Tuning a nanobody against a profilin-like protein

A binding site that mixes aromatic rings, charged side chains and loose chain ends poses a chemical problem: the binder must cover greasy surface without depriving polar groups of partners. Such a site, where helices lie near both termini, was addressed here on the profilin-1-like protein of the catshark Scyliorhinus torazame. All structures and binding outcomes below came from computation, not experiment.

Target: MADWADYIPRLMIDGVGDAAIFGKTGGCWAAHQQGKFKNIAAADIVAAQGDRSKLLAEGLRLGNRKYTLVQDKVESDGWMGLKSKSSAEDELRYSAVIFLTAQTVTIVEAKAADITIQKLLDVIPTITFLKDSGY

Starting nanobody: EVQLVESGGGLVQPGGSLRLSCAASDYTSGIAILGWYRQAPGKGREFVAAISLKGSTEYADSVKGRFTISRDNSKNTVYLQMNSLRAEDTAVYYCAARYIDDPFKSYWGQGTQVTVSS

This is the structural model for those sequences.
């Protein structure tokens, strides 16, 4: 891999509508250029790594959208499952997943409302490669 | 600084095999990813295969099932076993490395020529 951008097509598998990779401090390492995740503020990325009891109670913001935390698998498997809230720009609700590794925060979101968190987990081999590389 | 040295290229008939090797000169930092890229004349450099520190592998679709990447962490060396070679595999093959503690810097070898010709 010559560039972090080369991972984005590997995350943009069938069913995925947006993807981005951030460092732990919130800097964007790569993102789907047609998506919204490229514009997530660093503070939101830092907050997503915080206390899950707080995230369960308050939800979280990723860019212009709010999300509900619906599955917490961070301790067991290194990821958490989210569902977006309706907005004026899009009334549908989308599944998303945040993956946490040693150096990265990777976010993927479903391209359609009927796509499940389970389907988004098909990106795990790419995440595992990054984890197995020490990232 | 890091130096990568490829070897094992050559001329081979279609259906033949070659094994490429690449040795990295610096063992003091963890090498996160070792990989192979190739460039045919007049074309851009394309991904061939990569292997993570723990041995996870990735392959381009065009080589999957024919090429096998492996690494020997004790020697800081990556290998590419190329079987069932085709004319389309003709290219300069480059070794590449990325280190754990510098995720934005890739290091490249000088390349080794592989020619598949009947």
């Amino acid at each position: 891999m010559a560039d972090w951008a080369d991972y984005i097509p590997r995350l943009m598998i069938d069913g995925v509508g947006d993807a981005a990779i951030f460092g732990k401090t919130g800097g964007c390492w790569a993102a789907h250029q047609q998506g919204k995740f490229k514009n997530i503020a660093a503070a939101d990325i830092v907050a997503a790594q915080g206390d899950r009891s707080k995230l369960l109670a308050e939800g979280l913001r990723l860019g212009n959208r709010k999300y509900t935390l619906v599955q917490d698998k961070v301790e067991s498997d290194g990821w958490m499952g989210l569902k977006s809230k309706s907005s004026a720009e899009d009334e549908l609700r989308y599944s998303a997943v945040i993956f946490l590794t040693a150096q990265t925060v990777t976010i993927v979101e479903a391209k359609a409302a009927d796509i499940t968190i389970q389907k988004l987990l098909d990106v795990i081999p790419t995440i595992t490669f990054l984890k197995d590389s020490g990232y | 600084e890091v130096q990568l040295v490829e070897s094992g290229g050559g001329l081979v008939q279609p259906g033949g095999s070659l094994r490429l090797s690449c040795a990295a000169s610096d063992y003091t930092s963890g090498i996160a990813i070792l990989g192979w890229y190739r460039q045919a004349p007049g074309k851009g450099r394309e991904f061939v295969a990569a292997i993570s520190l723990k041995g996870s592998t990735e392959y381009a679709d065009s080589v999957k099932g024919r090429f096998t990447i492996s690494r020997d962490n004790s020697k800081n060396t990556v290998y590419l076993q190329m079987n069932s070679l085709r004319a389309e595999d003709t290219a300069v093959y480059y070794c590449a490395a990325r280190y754990i503690d510098d995720p934005f810097k890739s290091y490249w070898g000088q390349g080794t020529q592989v020619t598949v010709s009947s």

Numbering runs sequentially along each chain rather than following an antibody scheme. Every substitution was in the nanobody, and each mutant was built on and compared with the reference, the best design up to that point.

1. Leucine was put in place of Arg98 in CDR3, which had hydrogen-bonded to the backbone of target Met1 and Ala2 and rested against Tyr135. The mutant was predicted to bind much more weakly, and no reliable complex emerged. Leucine's side chain cannot donate hydrogen bonds, which probably cost a hold on the target's N-terminus.

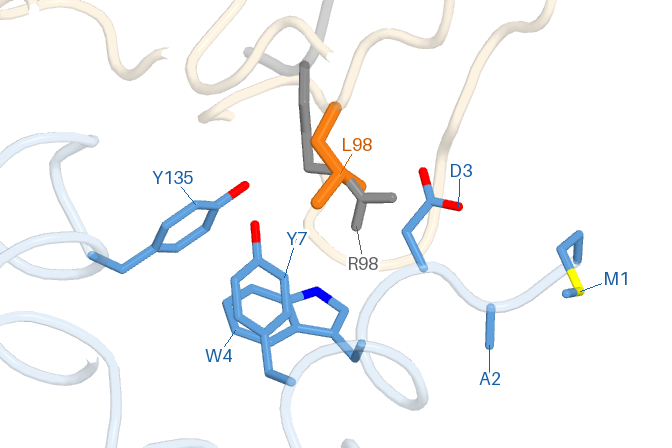
Leucine in place of Arg98 near target Met1, Ala2 and Tyr135, with the old side chain gray, the new one orange and target residues blue. Only one of the repeated predictions is pictured each time, with dashes for its possible hydrogen bonds; the text counts only contacts that most of the models share.

2. Alanine went in place of Ser52, a CDR2 residue lying against target Phe129, Asp132 and Ser133. Predicted affinity increased, and this mutant became the reference. Alanine kept the same neighbors, while contacts around target Met1 shifted from hydrogen bonding toward packing. A methyl group plausibly suited the phenyl ring better than a hydroxyl with no bonding partner on the target.

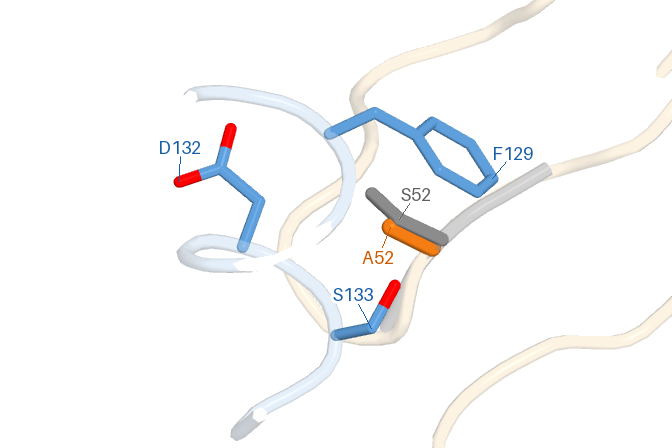
Alanine in place of Ser52, beside target Phe129, Asp132 and Ser133.

3. This mutant had methionine in place of Leu34, tryptophan in place of Ala50 and tyrosine in place of Phe104. The originals had, respectively, grazed target Met1, touched Phe129 and lain against Trp4 and Trp29. The predicted effect was negative. Trp50 reached target Asp6 and Tyr7, and Tyr104 hydrogen-bonded to Trp29, but binder positions 103 and 104 both stopped packing on Trp4, a loss that may have outweighed the gains.

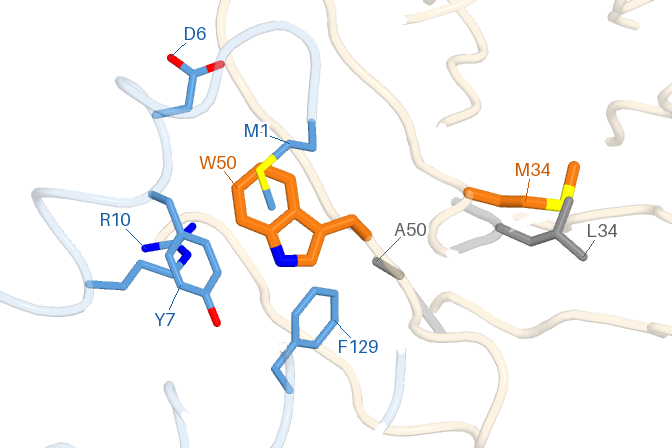
Tryptophan in place of Ala50 and methionine in place of Leu34, with target Met1, Asp6, Tyr7 and Phe129.

4. Aspartate in place of Ala32 was combined with proline in place of Ala96 and tyrosine in place of Ile100. Ala32 had touched target Ser133 and Tyr135, Ala96 had touched Met1, and Ile100's backbone had bonded to Gln103. Predicted affinity fell sharply. Asp32 and Tyr100 made new hydrogen bonds to the target's C-terminal end, but the Gln103 bond vanished and binder Ile33 lost most of its packing, suggesting displaced loops.

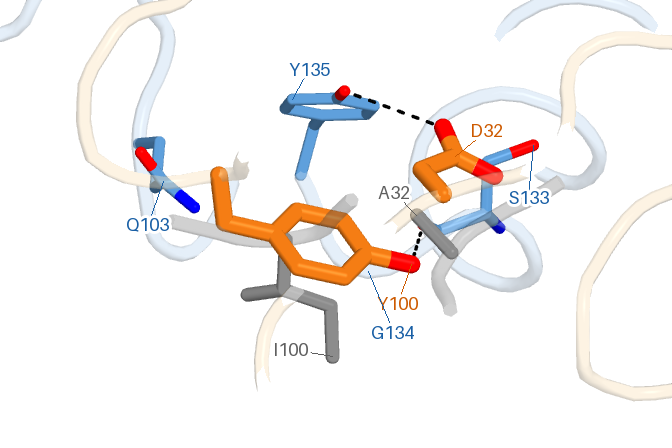
Tyrosine in place of Ile100 and aspartate in place of Ala32, with target Gln103, Ser133 and Tyr135.

5. Tyrosine in place of Ile100, whose backbone bonded to target Gln103, was then tried alone. The mutant was predicted to bind far more weakly. The bond survived and Tyr100 added contact with target Gly134, so the contacts did not explain the loss.

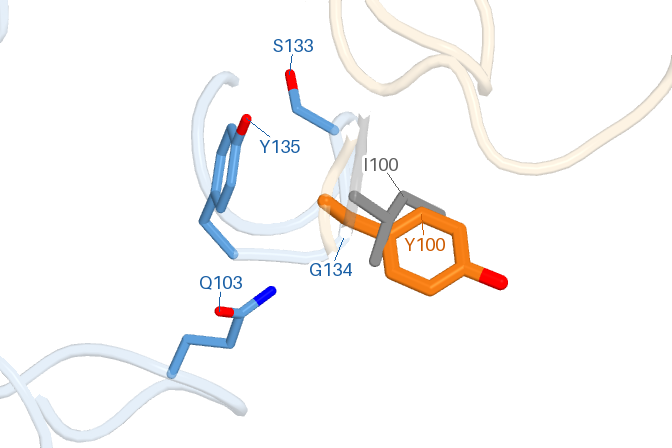
Tyrosine in place of Ile100, near target Gln103 and Gly134.

6. Leucine was placed at Ile33, a CDR1 residue that had bridged target Met1, Phe129, Ser133 and Tyr135. Predicted affinity decreased. Leu33 kept the first three contacts but lost Tyr135. Because the two side chains are isomers, shape probably mattered more than greasiness here.

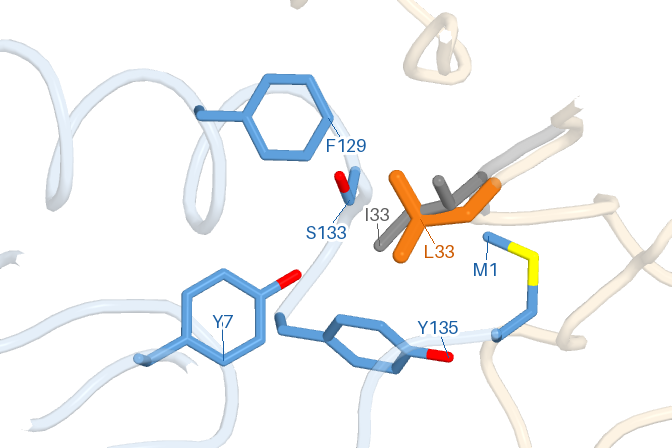
Leucine in place of Ile33, among target Met1, Phe129, Ser133 and Tyr135.

7. Threonine in place of Gly35, which had skimmed target Met1, came with aspartate in place of Pro103 and proline in place of Phe104. That CDR3 pair had covered target Trp4 and Trp29, with Pro103 also touching Tyr135 and bonding to Trp4 through its backbone. The predicted effect was strongly negative, and the model found no dependable binding geometry. Putting a charge against the tryptophans while removing a phenyl ring was a likely cause, though no substitution was isolated.

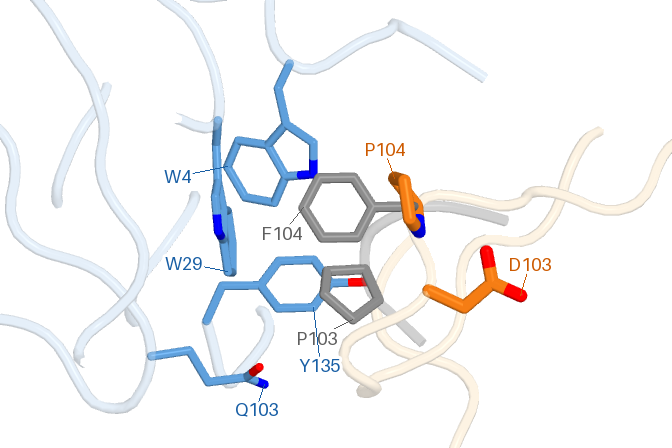
Aspartate in place of Pro103 and proline in place of Phe104, laid onto the reference pose beside target Trp4 and Trp29.

8. The next mutant carried valine in place of Ile33, arginine in place of Phe104 and aspartate in place of Ser106. Ile33 had spanned target Met1, Phe129, Ser133 and Tyr135, Phe104 had met both tryptophans, and Ser106 had touched Met1. It was predicted to bind more weakly. Val33 no longer reached target Ser133 or Tyr135, Arg104 kept only Trp29, and Asp106 scarcely met the target. Thinner hydrophobic coverage may have been responsible.

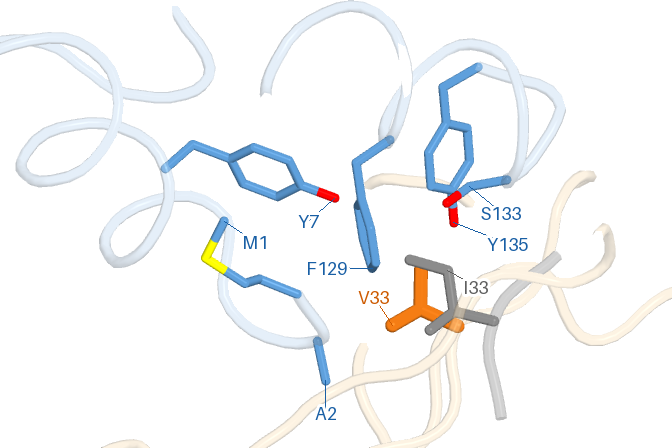
Valine in place of Ile33, with target Met1, Phe129, Ser133 and Tyr135.

9. Serines went in place of Ala97 and Arg98, and lysine in place of Ile100. Ala97 had brushed target Met1, Arg98 had bonded to Ala2's backbone and touched Met1 and Tyr135, and Ile100 had bonded to Gln103. Predicted affinity declined. Lys100 preserved its backbone bond, and binder Asp61 gained a salt bridge to target Arg10. Ser98, however, retained just a bond to Met1's backbone, apparently being too short to link both termini.

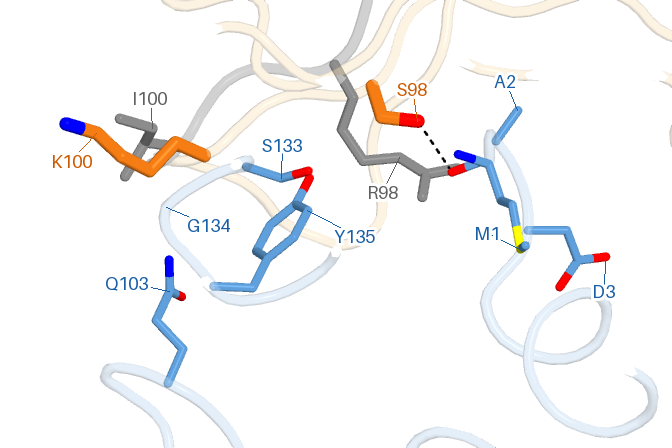
Serine in place of Arg98 and lysine in place of Ile100, with target Met1, Ala2, Gln103 and Tyr135.

10. Glycine was put in place of Ala32, which had nestled against target Ser133 and Tyr135. Predicted affinity was essentially unchanged, and the reference was kept. Gly32 traded that packing for a backbone hydrogen bond to Ser133, perhaps an even exchange.

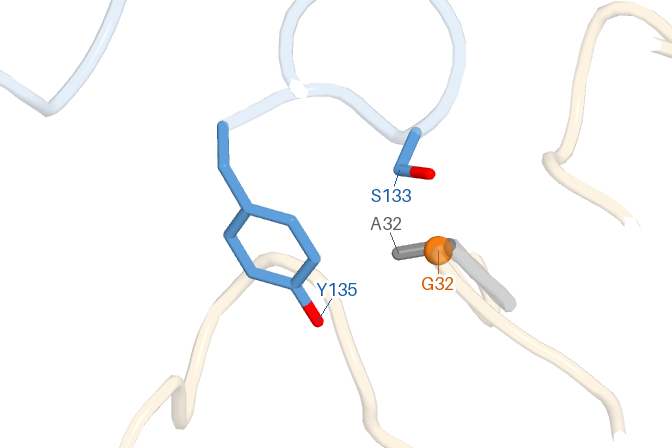
Glycine in place of Ala32, beside target Ser133 and Tyr135.

11. Serines in place of Ala32 and Ala52 accompanied arginine in place of Lys54. The alanines had together touched target Phe129, Asp132, Ser133 and Tyr135, while Lys54 had bonded backbone to backbone with Asp132. The mutant was predicted to bind much more weakly, with no trustworthy structure for the complex. Undoing the earlier gain at position 52 probably contributed, but the three effects could not be separated.

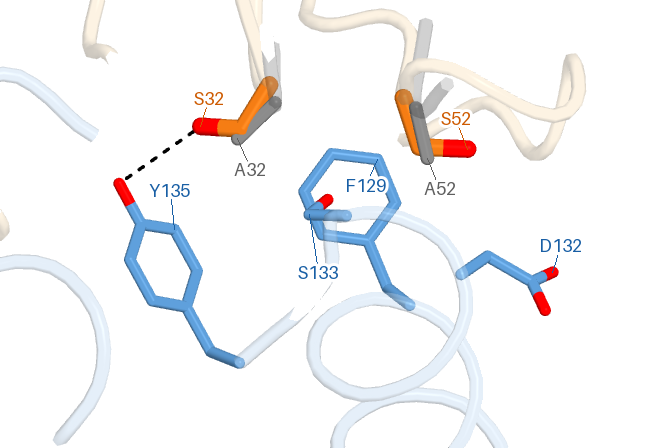
Serines in place of Ala52 and Ala32, with target Phe129, Asp132, Ser133 and Tyr135.

12. Threonine in place of Ile33 was joined by isoleucine in place of Leu34 and asparagine in place of Ser56. Ile33 had sat among target Met1, Phe129, Ser133 and Tyr135, Leu34 had grazed Met1, and Ser56 had touched Phe129 and hydrogen-bonded to Asp132. The predicted effect was large and negative. Asn56 preserved serine's contacts, whereas Thr33 bonded to target Met1's backbone and packed only on Phe129. A small polar residue seemed ill suited to this aromatic patch, although it was not tested alone.

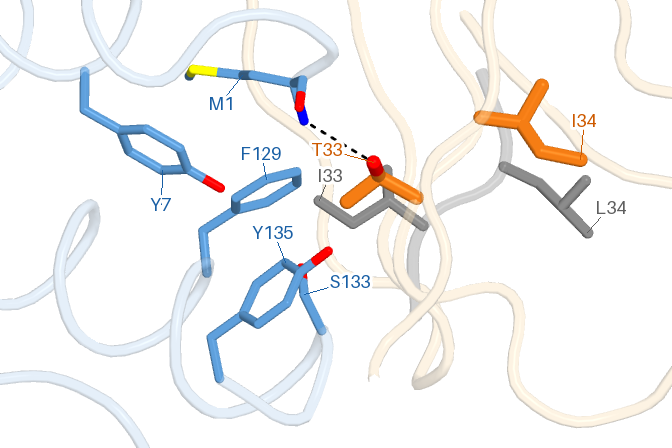
Threonine in place of Ile33 and isoleucine in place of Leu34, with target Met1, Phe129 and Tyr135.

13. Arginine in place of Lys54, which had leaned on target Asp132 and shared a backbone hydrogen bond with it, was tested singly. The predicted effect was neutral, so the reference stood. Arg54 made the same contacts, as might be expected when the main chain supplies the bond.

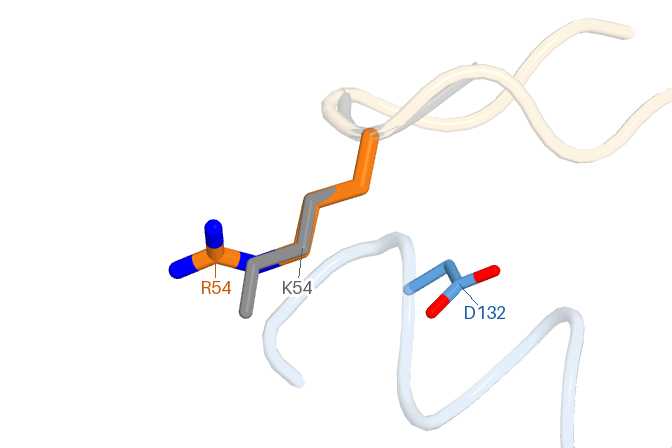
Arginine in place of Lys54, next to target Asp132.

14. Phenylalanine went in place of Ile51, which had made only glancing contact with target Phe129. Predicted affinity decreased. The ring came no more fully into contact, and binder Ile33, Ala96 and Arg98 lost their packing on target Met1, hinting at an indirect disturbance of the nanobody's shape.

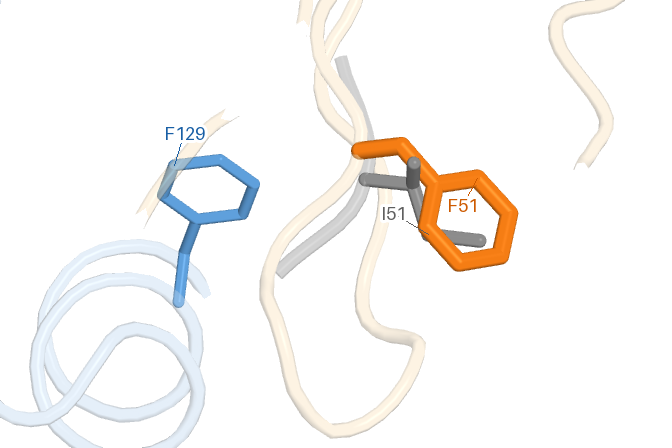
Phenylalanine in place of Ile51, near target Phe129.

15. Proline was put in place of Arg98, which had bonded to target Ala2's backbone and packed against Met1 and Tyr135. This mutant was predicted to bind far more weakly and yielded no convincing complex. Like leucine, proline lacks side-chain hydrogen-bond donors, and it may also have distorted CDR3.

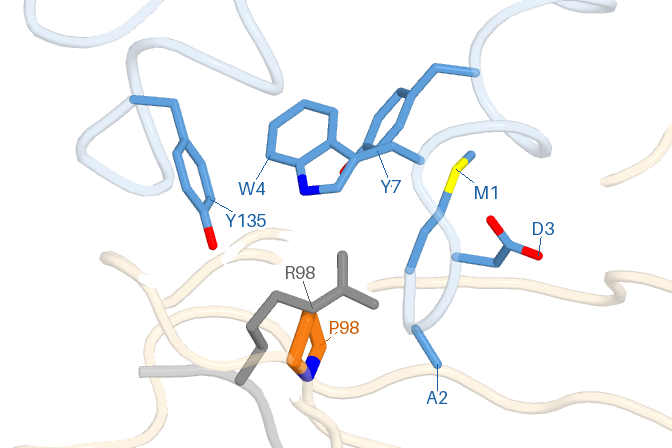
Proline in place of Arg98, with target Met1, Ala2 and Tyr135.

16. CDR2 received lysine in place of Leu53, arginine in place of Lys54 and methionine in place of Glu58. Leu53 had skimmed target Asp132 and Ser133, Lys54 had bonded to Asp132's backbone, and Glu58 had touched Phe129 and formed a salt bridge with Arg10. The mutant was predicted to bind more tightly and became the reference. Met58 packed among target Met1, Arg10, Thr126 and Phe129, and binder Tyr59's backbone bonded to Arg10. Lys53 stayed peripheral, while Arg54 gained a salt bridge to target Asp132. Broader nonpolar contact and added positive charge may both have helped, but Arg54 alone had been neutral and the others were never isolated.

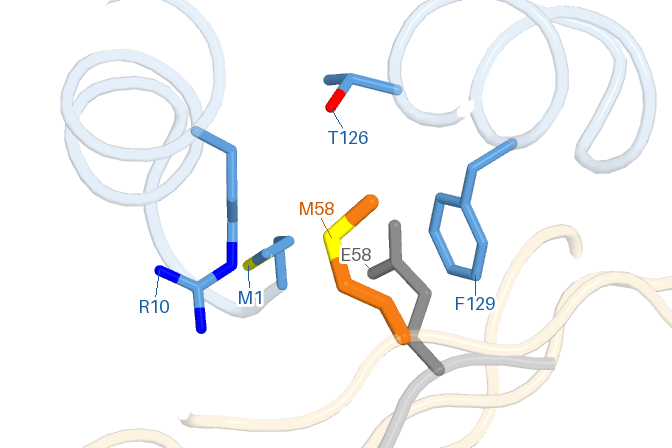
Methionine in place of Glu58, among target Met1, Arg10, Thr126 and Phe129.

17. Leucine in place of Arg98 was tried on the new reference, where arginine bonded to the backbone of target Met1 and Ala2 and touched Tyr135. Predicted affinity decreased. A complex was modelled this time, but Leu98 scarcely reached those residues, again suggesting a need for arginine's length and hydrogen-bond donors.

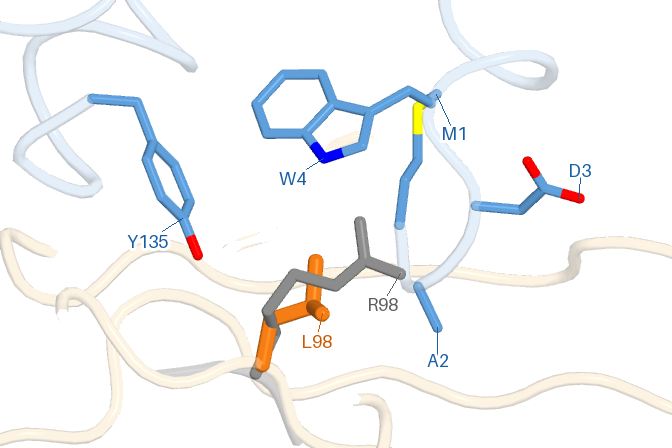
Leucine in place of Arg98, with target Met1, Ala2 and Tyr135.

The best design overall was mutant 16, carrying Ala52, Lys53, Arg54 and Met58. It had a confidently modelled interface and was predicted to bind much more tightly than the starting nanobody.

Final nanobody: EVQLVESGGGLVQPGGSLRLSCAASDYTSGIAILGWYRQAPGKGREFVAAIAKRGSTMYADSVKGRFTISRDNSKNTVYLQMNSLRAEDTAVYYCAARYIDDPFKSYWGQGTQVTVSS

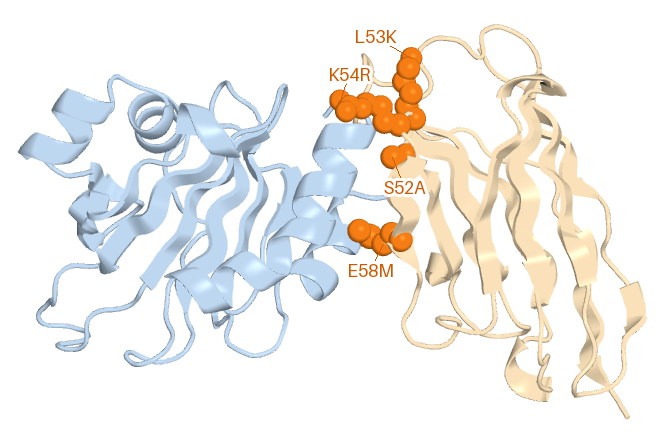
The final complex, with the target pale blue, the nanobody pale orange and side chains that differ from the start as orange spheres.

The predictions favored a binder that held both ends of the target chain. Arginine at binder position 98 bonded to the N-terminal backbone while touching target Tyr135, and isoleucine at 33 joined that ring to Phe129. Binder Pro103 and Phe104 gave nonpolar cover to target Trp4 and Trp29. Small side chains suited positions 32 and 52, with alanine preferred to serine at 52. Around target Asp132, binder Ser56 supplied a hydrogen bond and either lysine or arginine served at 54. Flexible, nonpolar methionine at 58 was favored as part of a combination that included lysine at 53.

The predictions disfavored replacing Arg98, reshaping Ile33, and putting tyrosine at 100 or phenylalanine at 51. Combinations that removed the nonpolar cover from the target's tryptophans also fared poorly, and extra hydrogen bonds alone were no guarantee of higher predicted affinity.